Designing a minibinder against a Streptomyces MmcQ/YjbR family DNA-binding protein

Target sequence: MDGQELQKIARDHTAALPGTDQEHRFDPDWELHKVGGKVFMLMTDMPGRPVVILKADPDDATALRKQYADITPGYHMNKGHWITMQGGDIIDAKLVKELVTDSYRLVAGALPKAKQPVDPHTHNPHA

Starting binder: MKLSKEEVVELMEEVAEELKKDGVDVSDIDLEKYVKMYEKTDGDIVPFAFDVLDDFAKSDNKKLREVIKKDHDKYLSKFSEYEQ

A model of the two together, with the target as the first chain:
């Protein structure tokens, strides 16, 4: 998967998540995605290649960096809480969507309850 | 969740020290402006960082504009270290 495809999958998946909001900073350098006013995903080409930057629990961030060569510490972000994904042979669409959702849930779950979006699981068709 | 006023002052002093190391005359930078800017947020350090850097990029201080236009990503690390 190349880095442009990586970013497209991440963006399209994010657009389907409840209560998300997009903005650009230093246009076109940074794309920020927020839930309840908090950033859970950044995208940029600033390191010379397209990347997706996601929040992760510190233990998960450590494990992901060990398992995937294309996952590195957060680019200019807190290394204990952020990971960077780049394009690569082992990165697939399923992993990208899972990690985007995980970052979204981590950030949304830490919001005050009044600011949390309507939980998607209350609309689960299998329940 | 939200940084204290004292923590925001400390953060902005660290940002100013880094700017000074890059050749910026920080005497013209009103750090209290950015403390007030943070107080109006919901406490998310990342959008605040971009607000500060965007404002620096529009400053009358030419050296500050040049440093930020070239290297704004470098300065994000300082803000991100204060993420709670």
């Amino acid at each position: 998967m190349d880095g442009q495809e990586l970013q497209k999958i991440a963006r399209d998946h994010t657009a389907a998540l409840p209560g998300t909001d997009q903005e650009h900073r230093f246009d076109p350098d940074w794309e920020l995605h927020k839930v309840g006013g908090k950033v859970f995903m950044l995208m940029t080409d600033m390191p010379g290649r397209p990347v997706v930057i996601l929040k992760a629990d510190p233990d998960d961030a450590t494990a992901l960096r060990k398992q995937y060569a294309d996952i590195t510490p957060g680019y200019h972000m807190n290394k204990g809480h952020w990971i960077t994904m780049q394009g690569g042979d082992i990165i697939d669409a399923k992993l990208v969507k899972e990690l985007v959702t995980d970052s979204y849930r981590l950030v949304a779950g830490a919001l005050p309850k009044a600011k949390q979006p309507v939980d998607p699981h209350t609309h689960n068709p299998h329940a | 969740m939200k940084l204290s006023k004292e923590e925001v002052v400390e953060l902005m002093e660290e940002v100013a020290e880094e700017l000074k190391k890059d050749g910026v005359d920080v005497s013209d930078i009103d750090l209290e402006k950015y403390v007030k800017m943070y107080e109006k947020t919901d406490g998310d350090i990342v959008p605040f960082a971009f607000d500060v850097l965007d404002d620096f990029a529009k400053s009358d201080n030419k050296k500050l504009r040049e440093v930020i236009k070239k290297d704004h990503d470098k300065y994000l690390s300082k803000f991100s270290e204060y993420e709670q």

Every structure and effect described here is a model's prediction, and none has been verified by experiment.

Q: How does predicted affinity change with the binder mutation H72D?

A: It falls. In the binder's fourth helix, His72 rests against target Phe26, Asp29 and Met46 and hydrogen bonds to Trp30. Aspartate trades all this for a hydrogen bond to target His76, and the binder shifts. A short, charged side chain probably covers this largely nonpolar patch poorly.

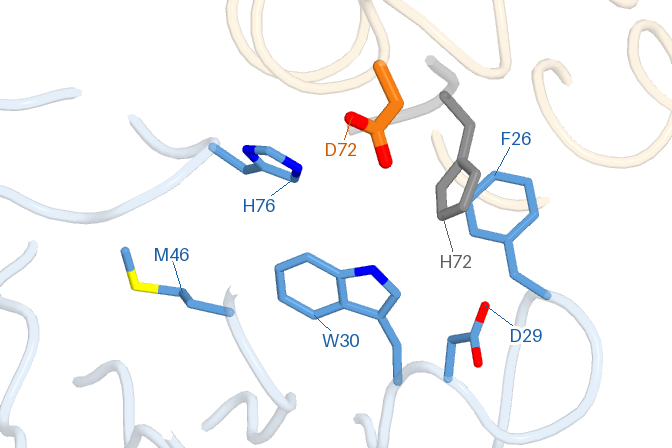
H72D near target Phe26, Trp30 and Met46, with the old side chain gray, the new one orange and target residues blue. Here and below, any dashes link polar atoms that lie close in one sampled model; some don't hold up in repeat predictions, and the text doesn't count them.

Q: Does D54E make a stronger binder, a weaker binder, or no difference?

A: A stronger binder, by prediction. Asp54, in the binder's third helix, only grazes target Phe26. Glutamate lies against that residue, hydrogen bonds to its backbone and forms a salt bridge with target Arg25. The extra methylene seems to bring the charge within reach. This variant becomes the running best.

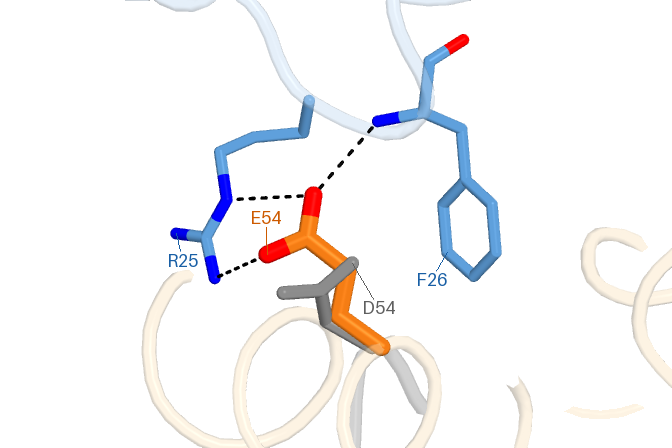
D54E beside target Arg25 and Phe26.

Q: Is binding to the target enhanced by V46P?

A: No, predicted binding is essentially unaltered. Val46, in the binder's third helix, touches target Val39 and Met77, while proline keeps only Met77. Binder Asp42 gains a salt bridge with target Lys38, but His72 loses its hydrogen bond to target Trp30. Gains and losses may cancel, and the running best stays.

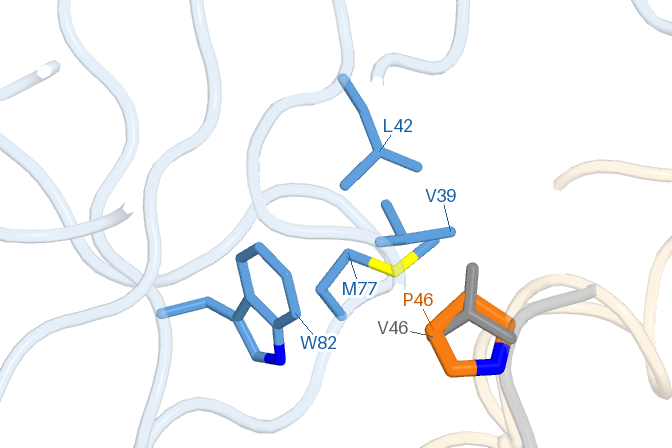
V46P with target Val39, Met77 and Trp82.

Q: Is A57Y/H72L a good idea or a bad idea for binding?

A: A bad idea, as predicted binding drops. In the third helix, tyrosine reaches target Phe26, which binder Ala57 hardly touched. Leu72 also meets Phe26 but gives up histidine's contacts with target Asp29, Trp30 and Met46. Leucine cannot replace the ring's hydrogen bond, a plausible cost, though neither mutation is tested alone.

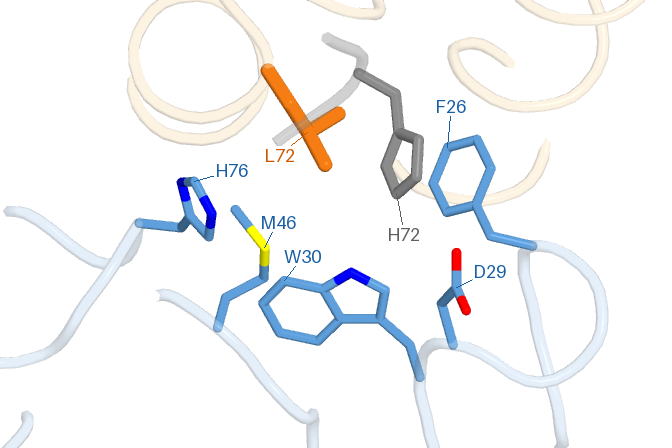
H72L among target Phe26, Asp29, Trp30 and Met46.

Q: Does H72P reduce binding to the target?

A: Yes, the model predicts that it does. Proline retains only target Phe26 from histidine's partners, and it may also strain the helix. Binder Asp73 takes over hydrogen bonding to target Trp30 but loses touch with Met46 and Tyr75.

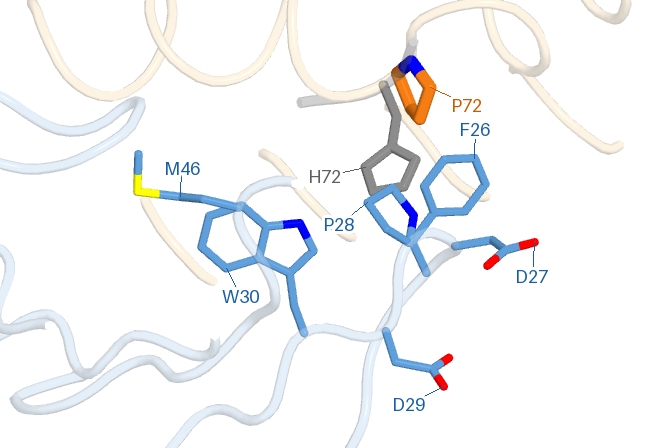
H72P with target Phe26, Asp29, Trp30 and Met46.

Q: Would D44T/S80P tighten or loosen the grip on the target?

A: Loosen it greatly, according to the prediction. Asp44, in a binder loop, leans on target Lys38 and hydrogen bonds to the Val39 backbone, whereas threonine just brushes Lys38. Ser80, in the fourth helix, touches target Met77 and hydrogen bonds to the Asn78 backbone, whereas proline makes no lasting contact. Either loss could be responsible.

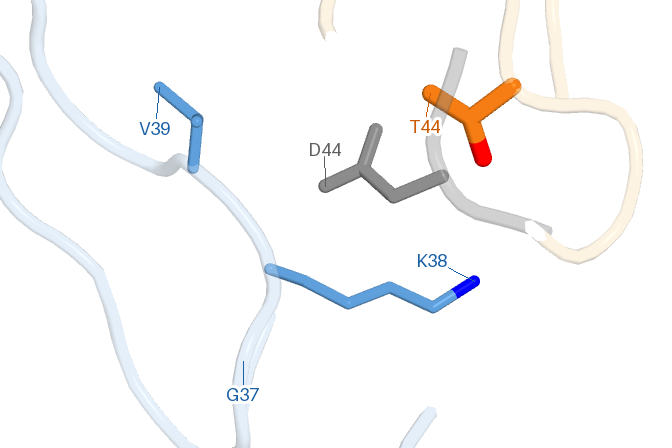
D44T beside target Gly37, Lys38 and Val39.

Q: What happens to predicted affinity with F50N?

A: It falls sharply. Phe50, in the binder's third helix, nestles among target Arg25, Phe26, Trp30, Leu32 and Leu42. With asparagine, the model cannot place the binder reliably. A small polar amide is presumably a poor filling for this hydrophobic pocket.

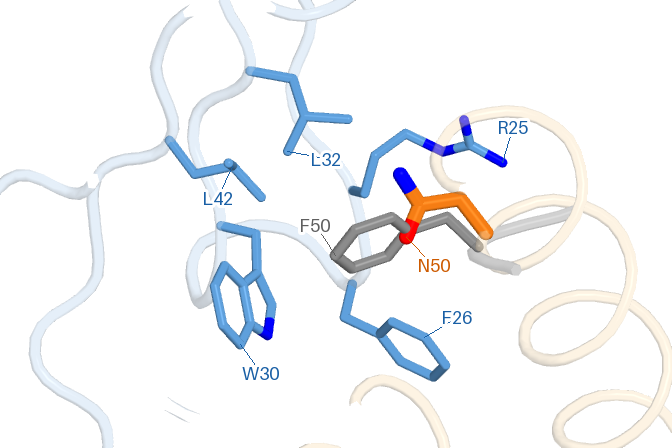
F50N, with the variant laid onto the earlier design's pose, among target Arg25, Phe26, Trp30, Leu32 and Leu42.

Q: Where does L76W belong: stronger binder, weaker binder, or no change?

A: A much weaker binder is predicted. Leu76, in the binder's fourth helix, touches target Trp30 and His76, but tryptophan keeps only the histidine. Binder His72 also loses its hydrogen bond to Trp30, and Ser77 its backbone bond to target His76. The bulky indole may push its neighbors out of place.

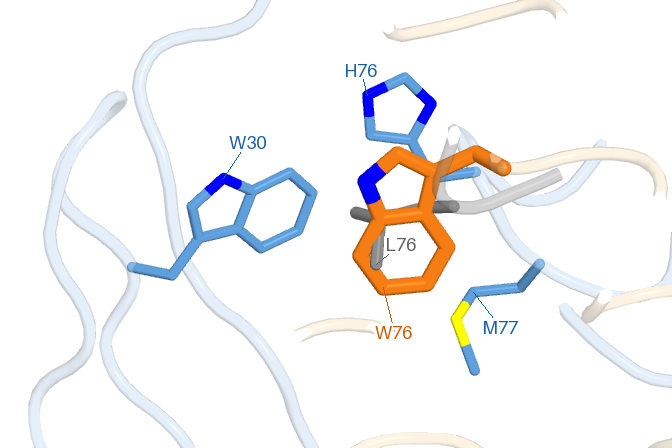
L76W near target Trp30, His76 and Met77.

Q: Does F50W enhance binding?

A: No, predicted binding is greatly diminished. No dependable binding arrangement emerges to replace phenylalanine's fit among target Arg25, Phe26, Trp30, Leu32 and Leu42. Being aromatic is apparently not enough, and the pocket may also select for size and shape.

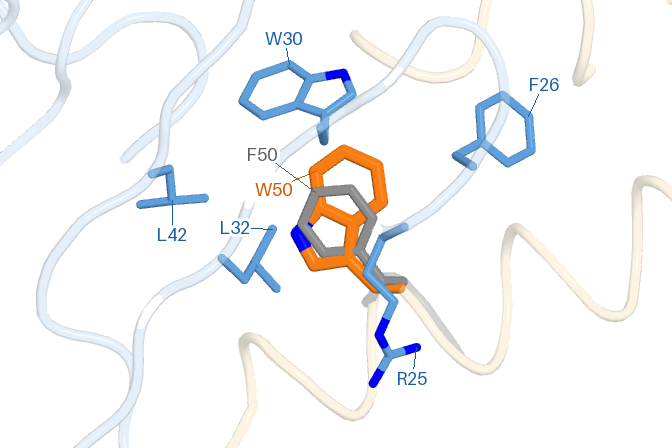
F50W with target Arg25, Phe26, Trp30, Leu32 and Leu42.

Q: Good idea or bad idea for binding: E54K?

A: A bad idea, with a steep predicted drop. Binder Glu54 pairs with target Arg25 and bonds to the Phe26 backbone. Lysine would set a positive charge beside that arginine, so repulsion is a likely cause, though the variant's placement is too uncertain to show it.

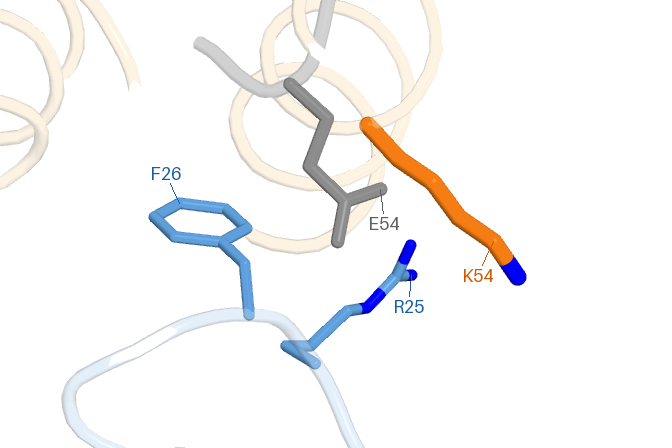
E54K beside target Arg25 and Phe26.

Q: Does S77D reduce binding?

A: No, it increases predicted binding. Ser77, in the binder's fourth helix, touches target His76 and bonds to it backbone to backbone. Aspartate hydrogen bonds to His76 through its side chain, and binder Asp73 adds a backbone bond to the same residue. A carboxylate is a good acceptor for histidine, which may explain the gain. The running best now carries D54E/S77D.

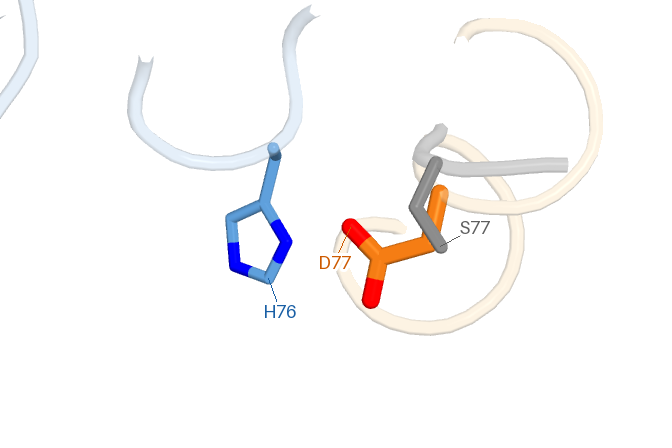
S77D beside target His76.

Q: Would D77K tighten or loosen the grip?

A: It is expected to loosen it a great deal. Lysine lies against target His76 without aspartate's hydrogen bond, and binder Phe50 and Ser80 lose backbone bonds to target Arg25 and Asn78. This supports the idea that the site prefers an acceptor to a positive charge.

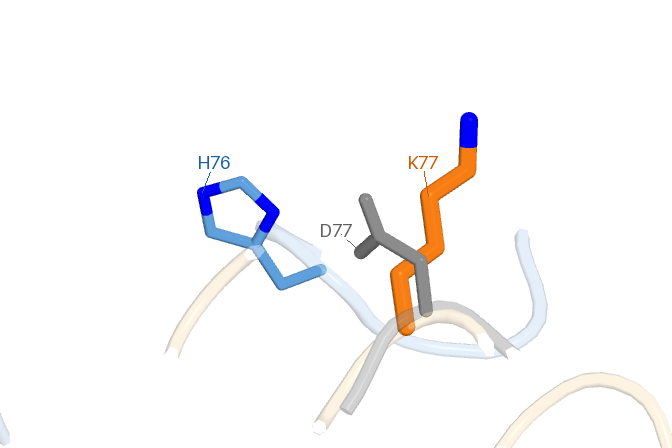
D77K beside target His76.

Q: How does predicted affinity respond to E54L/D77K?

A: It falls steeply. Binder Leu54 still touches target Arg25 but cannot form glutamate's salt bridge or its hydrogen bond to Phe26, and Lys77 again only rests on target His76. D77K is already very costly alone, so leucine's share is unclear.

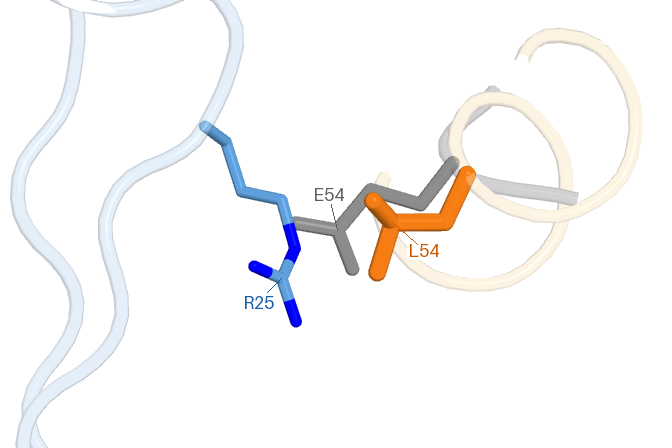
E54L beside target Arg25, with the old binder laid onto the new pose.

Q: With Asp77 in the binder, does F50W give a stronger binder, a weaker one, or no change?

A: A far weaker one, the model says. This time tryptophan settles against target Arg25, Trp30, Leu32 and Leu42, but it lacks phenylalanine's contact with Phe26 and backbone hydrogen bond to Arg25. Binder Pro47 also leaves target Val39, suggesting that the larger ring disturbs how the helix sits.

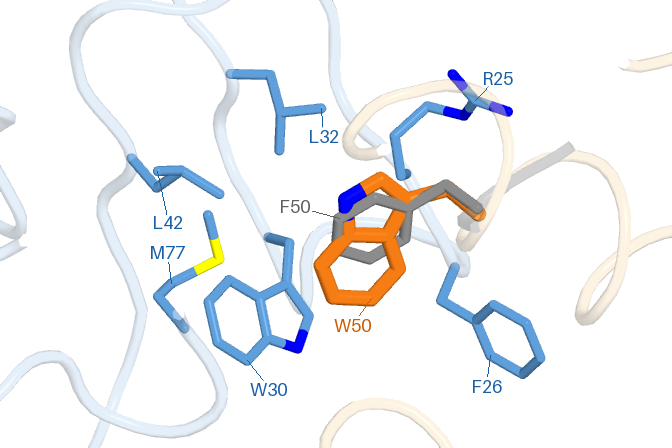
F50W among target Arg25, Phe26, Trp30, Leu32, Leu42 and Met77.

Q: Is binding enhanced by the V46P/S80A variant?

A: Yes, predicted binding is enhanced. Like valine, binder Pro46 touches target Val39 and Met77. Like serine, Ala80 touches Met77 and bonds through its backbone to target Asn78. These unchanged contacts do not explain the gain. V46P was neutral in an earlier background and S80A is never tested alone, so neither can take the credit. Both join the running best.

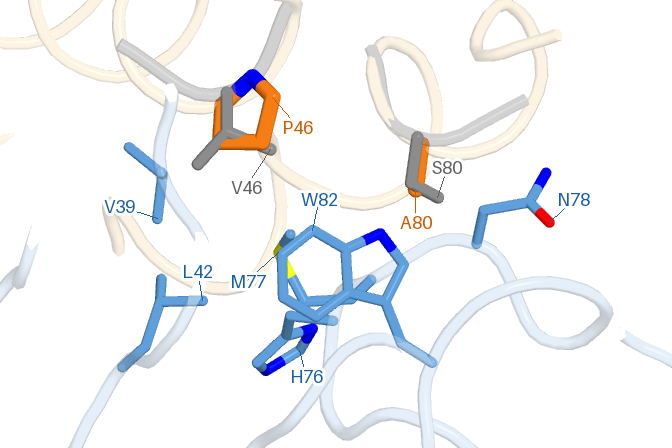
V46P/S80A with target Val39, Met77, Asn78 and Trp82.

Q: On this running best, is H72P a good idea or a bad idea?

A: A bad idea, since predicted binding drops heavily. Proline again keeps target Phe26 while abandoning Asp29, Trp30 and Met46. The damage appears to spread, as binder Glu83 loses its salt bridge with target Lys55.

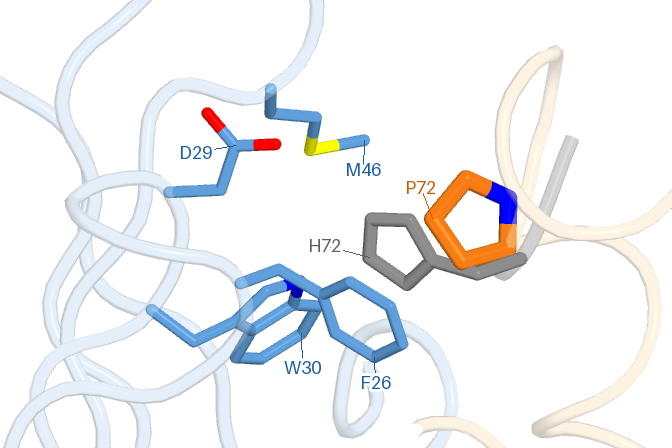
H72P near target Phe26, Asp29, Trp30 and Met46.

Q: Does P47A reduce binding to the target?

A: No, predicted binding increases. Pro47, in the binder's third helix, rests on target Val39, while alanine only skims Lys34, Gly37 and Val39. Neighboring Pro46 now reaches target Trp82, although binder Asp42 loses its salt bridge with target Lys115. Removing one of the adjacent prolines may let the helix settle better. This variant becomes the running best.

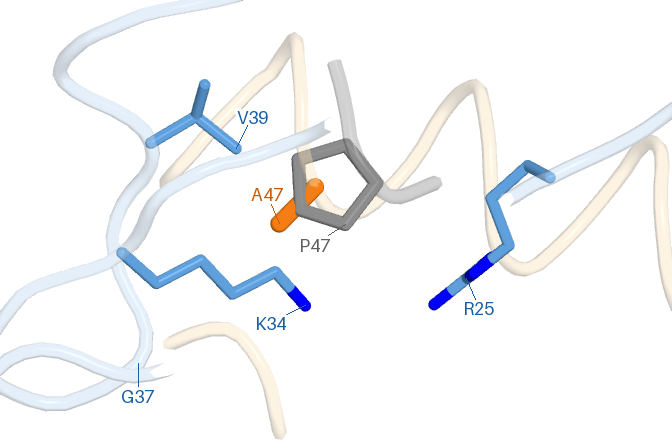
P47A near target Lys34, Gly37 and Val39.

Q: Which design is best overall?

A: The one carrying V46P/P47A/D54E/S77D/S80A. It is predicted to bind far better than the starting binder, and its interface is modelled with confidence.

Final binder: MKLSKEEVVELMEEVAEELKKDGVDVSDIDLEKYVKMYEKTDGDIPAFAFDVLEDFAKSDNKKLREVIKKDHDKYLDKFAEYEQ

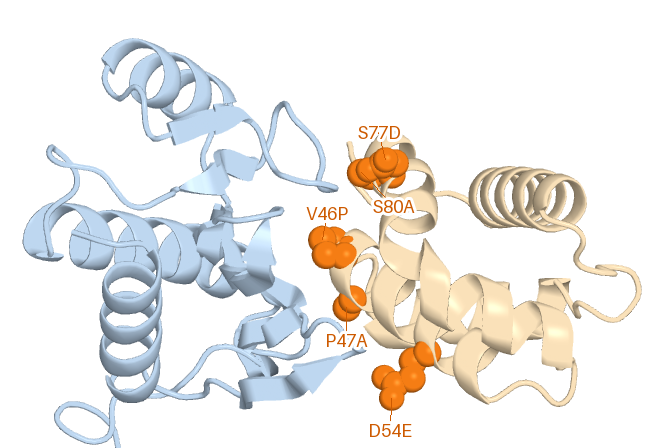
The final complex, with the target pale blue, the binder pale orange and the side chains that differ from the start as orange spheres.

Q: What does this target want from a binder?

A: The predictions favor phenylalanine at binder position 50, in the pocket formed by target Arg25, Phe26, Trp30, Leu32 and Leu42. They favor acids on either side: Glu54, long enough to reach target Arg25, and Asp77, which hydrogen bonds to target His76. Leucine suits binder position 76 beside target Trp30. Histidine fares best of the residues tried at 72, although in the final model it touches only target Phe26 and Asp73 makes the bond to Trp30.

Compact Pro46, Ala47 and Ala80 work together near target Val39, Met77 and Trp82. At the edges, binder Asp42 and Asp44 meet target Lys38, and Glu83 pairs with target Lys55, though none is tested alone.

The predictions argue against asparagine or tryptophan at binder position 50, tryptophan at 76, lysine at 54 or 77, aspartate or proline at 72, and the pairs A57Y/H72L and D44T/S80P.